Biochemist: What surface of the target, a bacterial HPt domain-containing protein, does this nanobody cover? I number residues sequentially along each chain, without an antibody scheme.

Target: MTEAYRQELKSYLFSRFNLSDEQMNRMLPELLATLGRYMTNLEEKLKEGDLEQLGRAGHTMKGALLNLGLSQCAEIAYQIEIKGKSGAVDADFTGMVDSMRRLIDNYLE

Starting nanobody: QVQLVESGGGLVQAGGSLRLSCAASGFTYKIPIMAWYRQAPGKEREWVAAISSKKGDTKYADSVKGRFTISRDNAKNTVYLQMNSLKPEDTAVYYCYVQSYGRYWGQGTQVTVSA

Folding the sequences together gives this model.
């Protein structure tokens, strides 16, 4: 993760939760590890082929992304949620999950 | 090796019927979505119908609603397209499409509907 991405997250966490720099340095690795687990789970649900469960994984991912201020990524997670839960067979779930992985990897590396 | 093998295409008179099949093999992961697309000469490939692994989750393009029926046999990983009341504008190469932790296309089968 570049320093620019790190400062983006820290600035949001300060403005949203009023966290000190020490608190952010302790919490940010845990929040990112949680995000990484949720991303892996999203990919696992795609592999399992259960669209409803994929949609529920999208919901969980959306919550974690909003807590980090990643609203554009959260919009993709929201689309996975609503289309998965409704069984939207014409949706490109593979493309949406791949796009999410590419964006999230900017913060997890 | 992932394979999608379409069959059932051919030449038919307007008002006739055809049934397409696509057998999917070599997939490591489950296949949540199977679909049919078509491409007429000089046109872009367009979506026709899709079906989930869960029975009853289907969707159709407006141009084929009421005439085409998509179905699948999950045990055989095979998708079917029953095409009834065929029209000359249904003439196209029909492609099998699979989403399974990736996007996969068949090589296509020609359907020709004569007036």
């Amino acid at each position: 993760m570049t320093e620019a991405y790190r400062q983006e997250l820290k600035s949001y966490l300060f403005s949203r939760f009023n966290l000190s720099d020490e608190q952010m340095n302790r919490m940010l690795p845990e929040l990112l590890a949680t995000l990484g687990r949720y991303m892996t789970n999203l990919e696992e649900k795609l592999k399992e082929g259960d669209l409803e469960q994929l949609g529920r994984a999208g919901h969980t991912m959306k919550g974690a992304l909003l807590n980090l201020g990643l609203s554009q990524c959260a919009e993709i997670a929201y689309q996975i949620e609503i289309k998965g839960k409704s069984g939207a067979v014409d949706a490109d779930f593979t493309g949406m999950v791949d796009s999410m992985r590419r964006l999230i990897d900017n913060y997890l590396e | 090796q992932v394979q999608l093998v379409e069959s059932g295409g051919g030449l038919v008179q307007a008002g006739g019927s055809l049934r397409l099949s696509c057998a999917a093999s070599g997939f490591t992961y489950k296949i949540p979505i199977m679909a049919w697309y078509r491409q007429a000469p000089g046109k872009e490939r367009e979506w026709v119908a899709a079906i989930s692994s869960k029975k009853g989750d289907t969707k159709y393009a407006d141009s084929v609603k009421g005439r085409f029926t998509i179905s699948r046999d999950n045990a055989k990983n095979t998708v079917y397209l029953q095409m009834n009341s065929l029209k000359p504008e249904d003439t196209a190469v029909y492609y099998c499409y699979v989403q399974s932790y990736g996007r996969y296309w068949g090589q296509g089968t020609q359907v020709t509907v004569s007036a």

Structural biologist: It covers two neighbouring stretches of helix and loop, around the target's Leu46 to Leu51 and Val89 to Thr94, where hydrophobic side chains lie among charged ones. Every structure and outcome here is a computed prediction, with no binding measurement behind it.

Biochemist: With the starting nanobody as parent, how does predicted affinity change with Pro32 to Gln and Ile33 to Val, in CDR1?

Structural biologist: It falls sharply. The parent's Pro32 rests against the target's Gly49 and Leu51, and its Ile33 against the target's Leu51, Val89 and Phe93. The variant cannot be placed reliably. Added polarity and a shorter side chain could each weaken this hydrophobic contact.

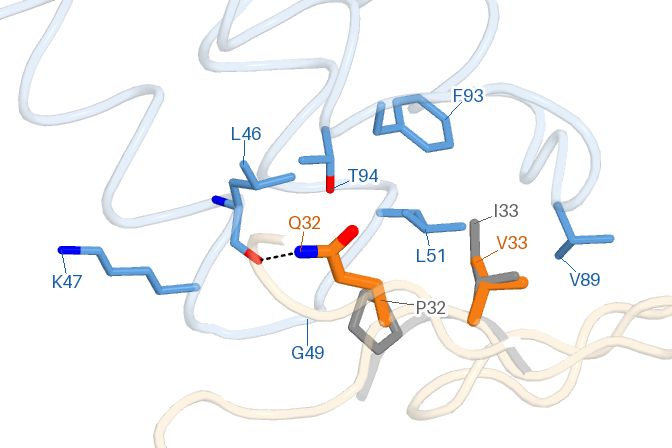
Pro32 to Gln and Ile33 to Val, with old side chains gray, new ones orange, and target residues including Leu51, Val89 and Phe93 blue. Throughout, dashed lines are the polar contacts of just the one model drawn; the discussion ignores those that don't recur across predictions.

Biochemist: Does Ile33 to Thr, with Arg103 to Tyr in CDR3, compromise recognition?

Structural biologist: Yes, predicted recognition is badly compromised, and no dependable complex emerges. Threonine brings a hydroxyl to the hydrophobic patch, while tyrosine cannot replace arginine's salt bridge to the target's Asp92. Either could be responsible.

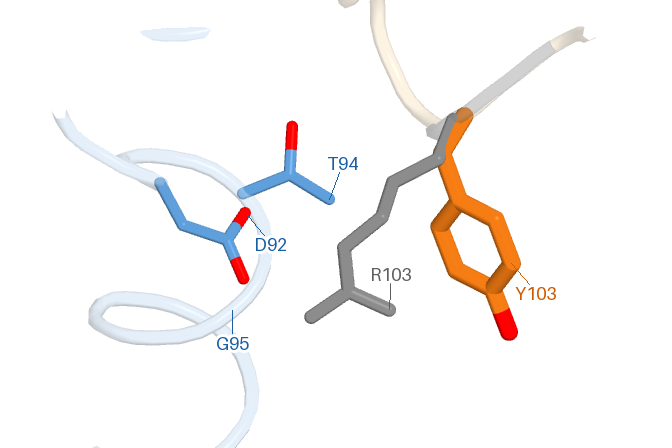
Arg103 to Tyr, overlaid on the parent's pose, near the target's Asp92, Thr94 and Gly95.

Biochemist: Would Ser52 to Met, in CDR2, bind better or worse than the parent?

Structural biologist: Far worse, by prediction. Serine only grazes the target's Leu51 and Val89, and the variant's placement is uncertain. There may be too little room for methionine.

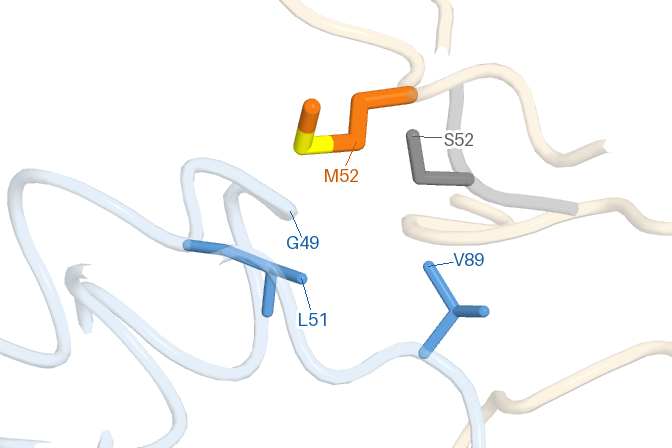
Ser52 to Met beside the target's Gly49, Leu51 and Val89.

Biochemist: Is binding impaired by Arg103 to Trp?

Structural biologist: Not at all; predicted binding is enhanced. The salt bridge to the target's Asp92 becomes a hydrogen bond, and the ring lies against the target's Asp92, Thr94 and Gly95. That broader contact may repay the lost charge. The binder's Gln99 also gains a hydrogen bond to the target's Thr94. This becomes the parent.

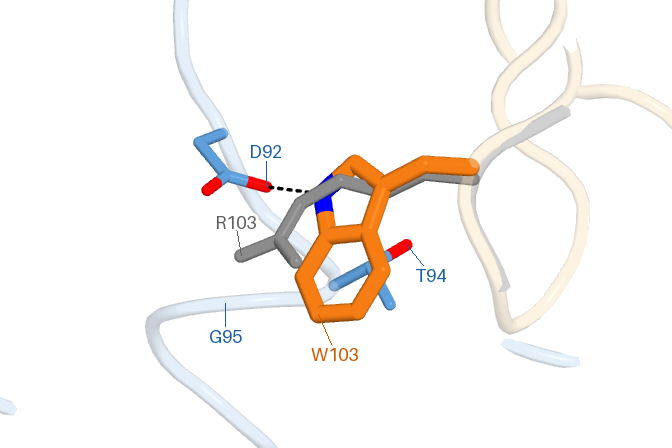
Arg103 to Trp with the target's Asp92, Thr94 and Gly95.

Biochemist: What happens to affinity with Tyr29 to Glu in CDR1 and Gly102 to Tyr in CDR3?

Structural biologist: Predicted affinity falls steeply, leaving no trustworthy arrangement. In the parent, Tyr29 leans on the target's Lys47, and the glycine backbone hydrogen-bonds to the target's Thr94. Glutamate might seem a natural partner for lysine, but its effect cannot be separated from the other mutation's.

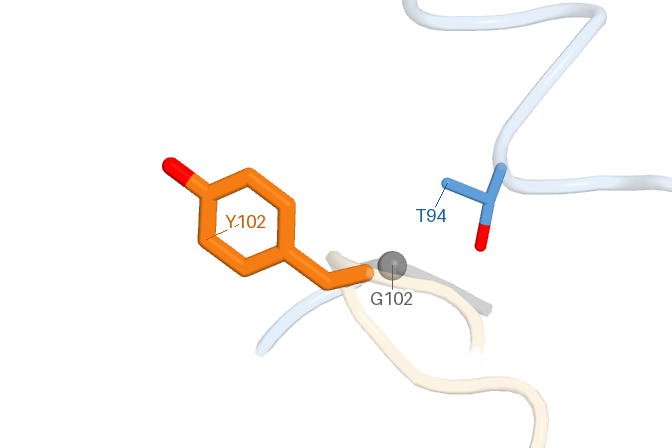
Gly102 to Tyr, overlaid on the parent's pose, beside the target's Thr94.

Biochemist: Does Tyr101 to Phe with Gly102 to Tyr, both in CDR3, compromise recognition?

Structural biologist: Yes, modelled recognition suffers. Phenylalanine keeps contact with the target's Glu43 and Lys47 but loses Leu46. Binder residues 99 and 102 each lose a hydrogen bond to the target's Thr94, while the binder's Ser100 gains one, suggesting that the loop shifts.

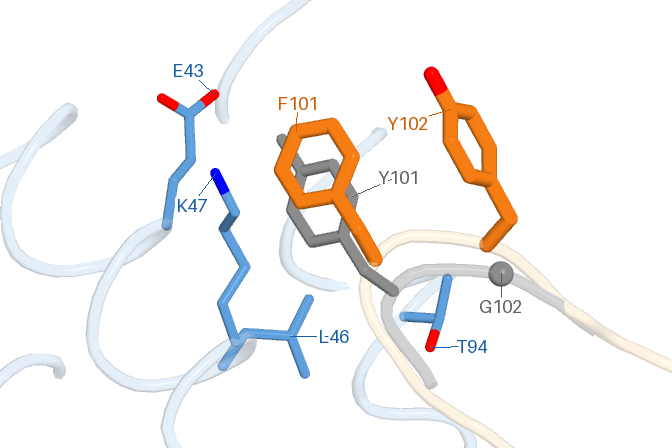
Tyr101 to Phe and Gly102 to Tyr with the target's Glu43, Leu46, Lys47 and Thr94.

Biochemist: Suppose I order Pro32 to Leu with Tyr101 to Phe. Better or worse than the parent?

Structural biologist: Far better; predicted binding improves greatly. Leucine keeps proline's contacts with the target's Gly49 and Leu51 and also reaches Asp50 and Phe93, plausibly filling the hydrophobic patch more fully. Phenylalanine touches the same residues as tyrosine did. That points toward leucine without isolating it, and both mutations carry forward.

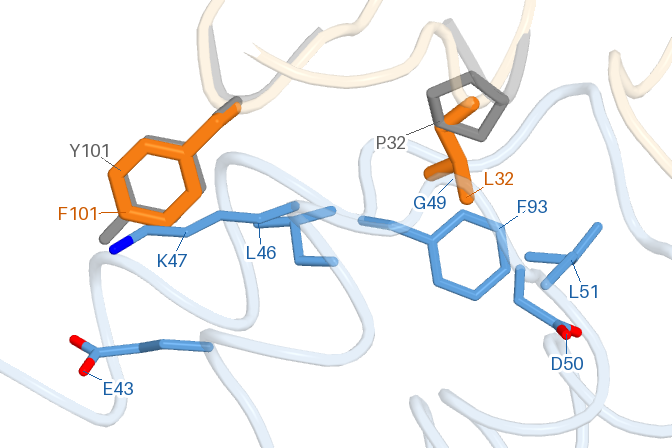
Pro32 to Leu and Tyr101 to Phe amid target residues including Leu46, Leu51 and Phe93.

Biochemist: Is binding impaired by Ala50 to Asp, in CDR2?

Structural biologist: Yes, severely, in a prediction that yields no reliable complex. Alanine sits against the target's Val89. A carboxylate there would probably be partly buried, and repelled by the target's nearby Asp90.

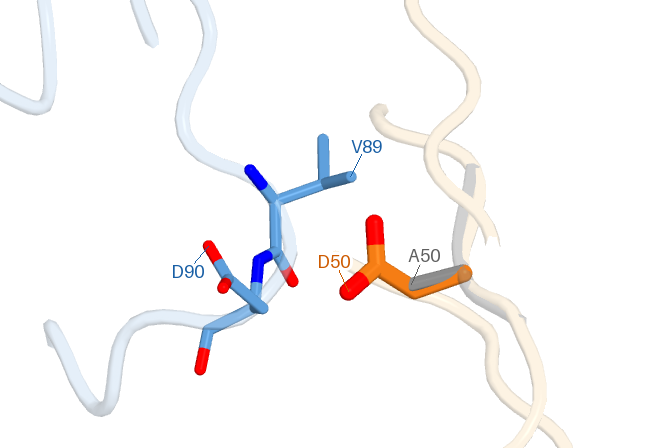
Ala50 to Asp, overlaid on the parent's pose, near the target's Val89 and Asp90.

Biochemist: Describe the change in affinity from Leu32 to Asn.

Structural biologist: Predicted affinity plunges, and the binder's position becomes uncertain. Asparagine is close to leucine in size but polar, so the contact with the target's Leu51 and Phe93 appears to depend on hydrophobic character.

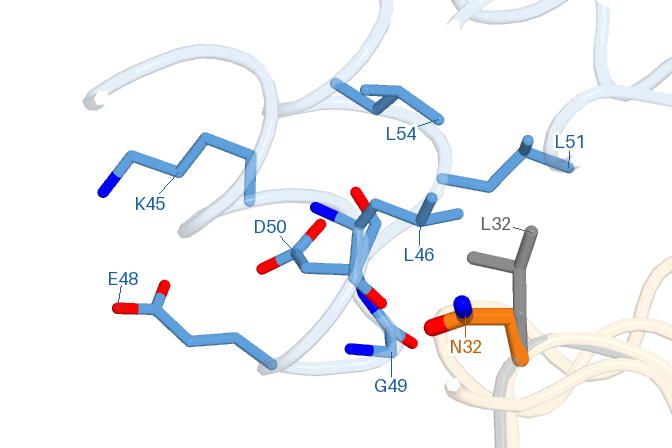
Leu32 to Asn, overlaid on the parent's pose, near the target's Gly49, Asp50, Leu51 and Leu54.

Biochemist: Does Leu32 to Phe, with Tyr97 to Ile in CDR3, compromise recognition?

Structural biologist: Yes, predicted recognition is much poorer, with no convincing fit. A rigid ring may be too bulky where leucine meets the target's Leu51 and Phe93. Tyrosine only brushes the target's Asp92 but could support its own loop, so the cause stays open.

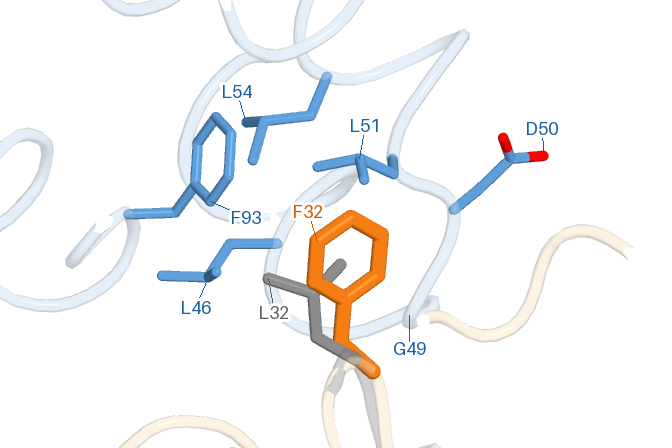
Leu32 to Phe, overlaid on the parent's pose, near the target's Leu46, Leu51, Leu54 and Phe93.

Biochemist: Should I expect better or worse binding from Ala50 to Ile?

Structural biologist: Much worse; computed binding drops. Isoleucine keeps alanine's contact with the target's Val89 and adds Asp90. However, the binder's framework Trp47 loses that aspartate, and its Asp57 loses the target's Gly87. Since aspartate also fares badly here, the position seems to need something small.

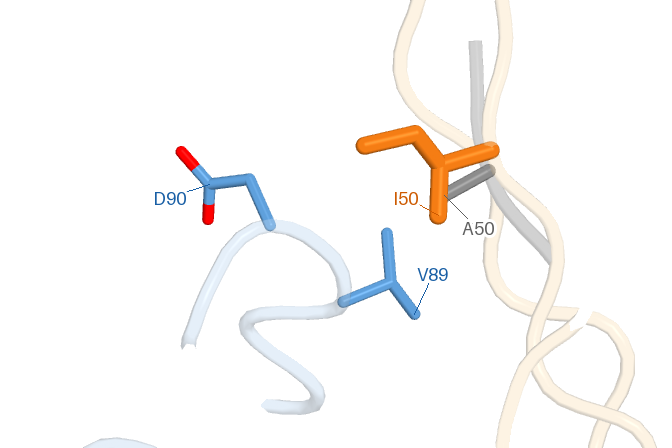
Ala50 to Ile beside the target's Val89 and Asp90.

Biochemist: Is binding impaired by Tyr29 to Met?

Structural biologist: Yes, predicted binding is impaired. Both side chains lie against the target's Lys47, though a flat ring may support the lysine better. Elsewhere, a hydrogen bond to the target's Thr94 passes from the binder's Gln99 to its Ser100.

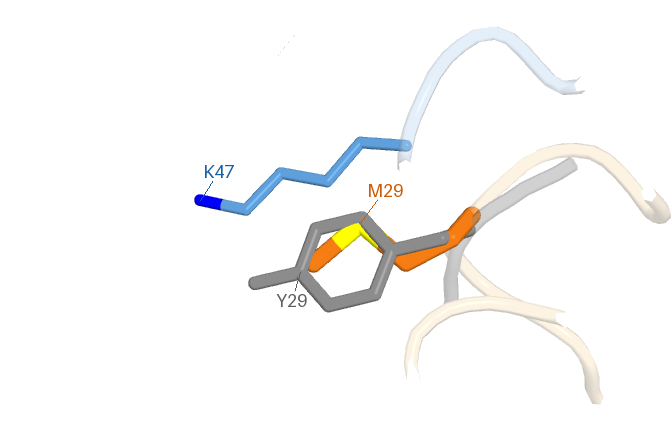
Tyr29 to Met beside the target's Lys47.

Biochemist: How does affinity respond to Gln99 to His, in CDR3?

Structural biologist: Predicted affinity falls a long way, and the complex is no longer well defined. Glutamine hydrogen-bonds to the target's backbone at Ala91, Phe93 and Thr94. Histidine's ring probably cannot reproduce the reach and geometry of that amide.

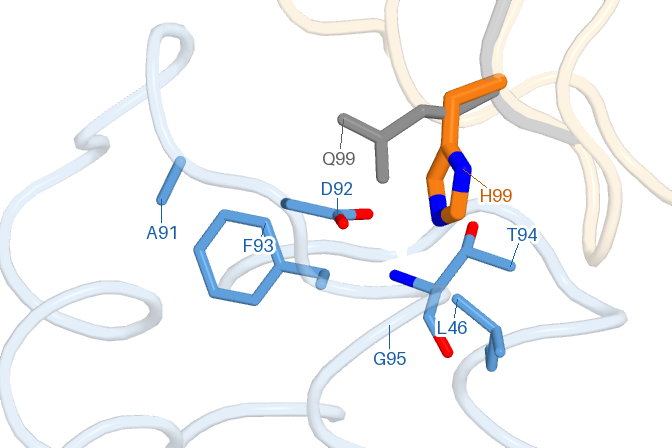
Gln99 to His, overlaid on the parent's pose, near the target's Ala91 through Gly95.

Biochemist: Does Ser52 to Asp compromise recognition?

Structural biologist: Yes, heavily, according to the prediction, which finds no secure placement. Aspartate would put charge where serine skims the target's Leu51 and Val89. Together with methionine's result, that suggests a tight space suited to a small, neutral residue.

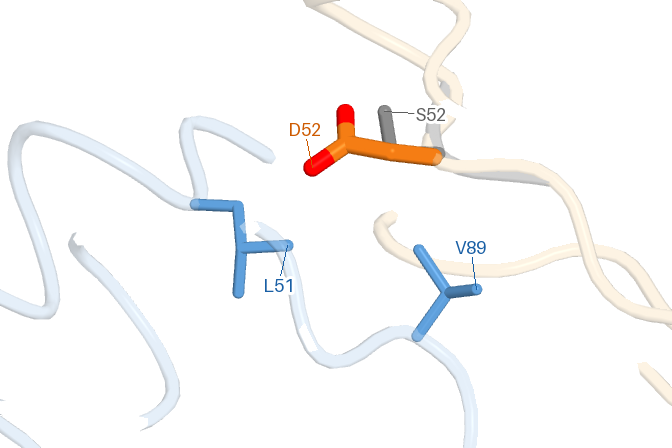
Ser52 to Asp, overlaid on the parent's pose, near the target's Leu51 and Val89.

Biochemist: I'm considering Gly102 to Tyr with Trp103 to Lys. Does it bind better or worse?

Structural biologist: Better; predicted binding improves. Lysine gives up tryptophan's contact with the target's Gly95 but still touches Thr94 and restores the salt bridge to Asp92. Tyrosine, like this parent's glycine, hardly meets the target's Thr94, which gains a hydrogen bond from the binder's Ser100 backbone. Charge plus packing may explain the gain, though neither mutation is isolated. Both enter the parent.

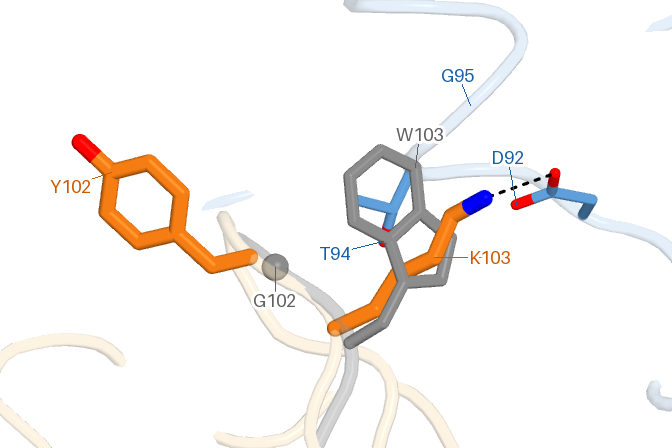
Trp103 to Lys and Gly102 to Tyr with the target's Asp92, Thr94 and Gly95.

Biochemist: Is binding impaired by Lys30 to Tyr, in CDR1?

Structural biologist: No, predicted binding is preserved. Either residue touches the target's Glu48 and makes a main-chain hydrogen bond with the target's Lys47, which may explain the tolerance. Tyrosine's extra packing on that lysine brings no clear benefit, so the parent stays.

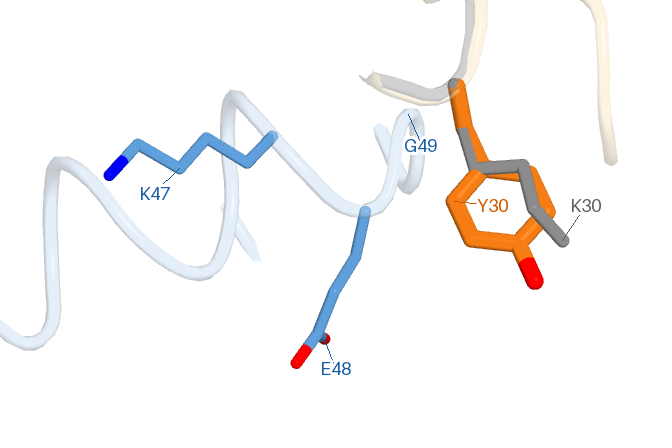
Lys30 to Tyr with the target's Lys47, Glu48 and Gly49.

Biochemist: What do Met34 to Arg, in CDR1, and Phe101 to Tyr do to affinity?

Structural biologist: Predicted affinity holds steady. Neither residue at binder position 34 makes lasting contact, and either ring at 101 covers the target's Glu43, Leu46 and Lys47, so the hydroxyl seems unimportant. The parent is retained.

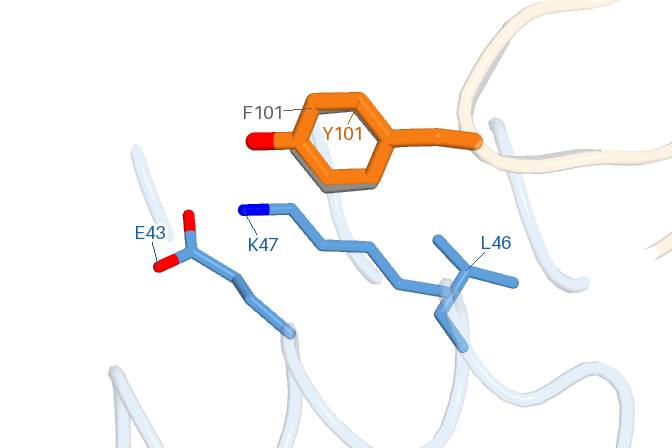
Phe101 to Tyr with the target's Glu43, Leu46 and Lys47.

Biochemist: Does Phe101 to Asn compromise recognition?

Structural biologist: Yes, predicted recognition weakens. Asparagine loses the target's Glu43 and scarcely reaches its Leu46 and Lys47. The binder's Gln99 also loses a hydrogen bond, but that happens in the previous variant without evident cost, making the missing ring the likelier cause.

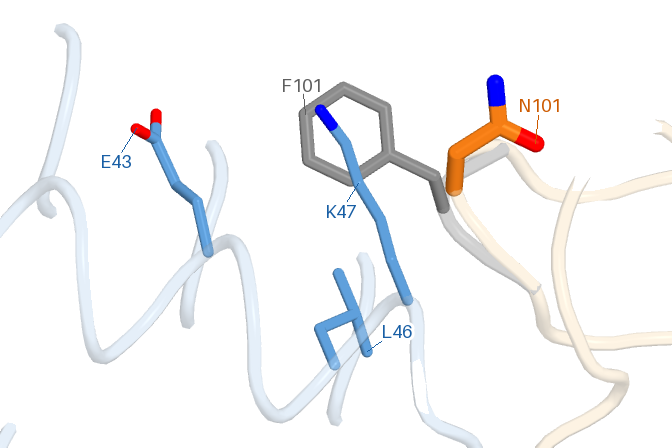
Phe101 to Asn with the target's Glu43, Leu46 and Lys47.

Biochemist: If I order Tyr102 to Thr, is it better or worse than the parent?

Structural biologist: Neither; predicted binding is about the same. Both residues make only glancing contact with the target's Thr94, so the ring appears dispensable. The parent keeps tyrosine.

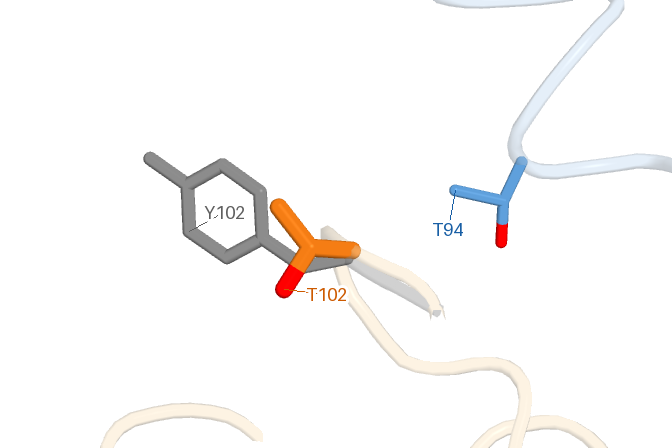
Tyr102 to Thr beside the target's Thr94.

Biochemist: Which design comes out best overall?

Structural biologist: The one carrying Pro32 to Leu, Tyr101 to Phe, Gly102 to Tyr and Arg103 to Lys. It is predicted to bind far better than the start, with a confidently modelled interface.

Its sequence is: QVQLVESGGGLVQAGGSLRLSCAASGFTYKILIMAWYRQAPGKEREWVAAISSKKGDTKYADSVKGRFTISRDNAKNTVYLQMNSLKPEDTAVYYCYVQSFYKYWGQGTQVTVSA

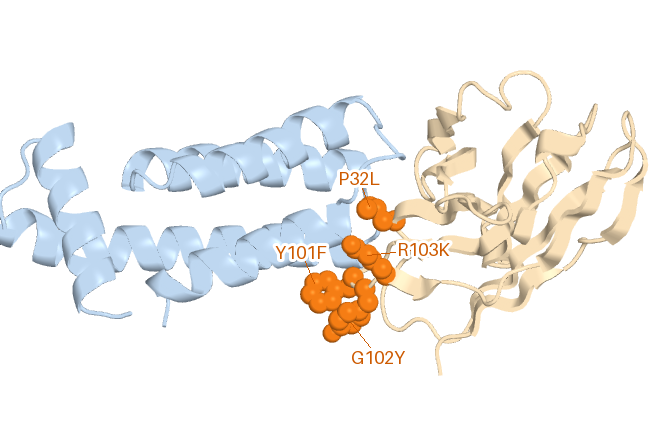
The whole final complex, with the target pale blue, the binder pale orange, and side chains that differ from the start as orange spheres.

Biochemist: So what does this target want from a binder?

Structural biologist: The predictions favor aliphatic side chains on its hydrophobic patch: the binder's Leu32 against the target's Leu51, Leu54 and Phe93, and the binder's Ile33 against the target's Val89 and Phe93. They favor glutamine at binder position 99 for hydrogen bonds to the target's backbone, and aromatic rings at binder positions 29 and 101 around the target's Lys47.

Around that core, the binder's Lys54, Lys59 and Lys103 pair with the target's Asp50, Asp90 and Asp92, respectively. Only the last of those binder positions is varied, and there packing seems to matter as well as charge. Binder positions 30 and 102 tolerate some change.

The predictions argue against a polar residue at binder position 32, histidine at 99, or losing the rings at 29 and 101. They also favor keeping the binder's Ala50 and Ser52 small and uncharged, even though hydrophobic target residues lie close by.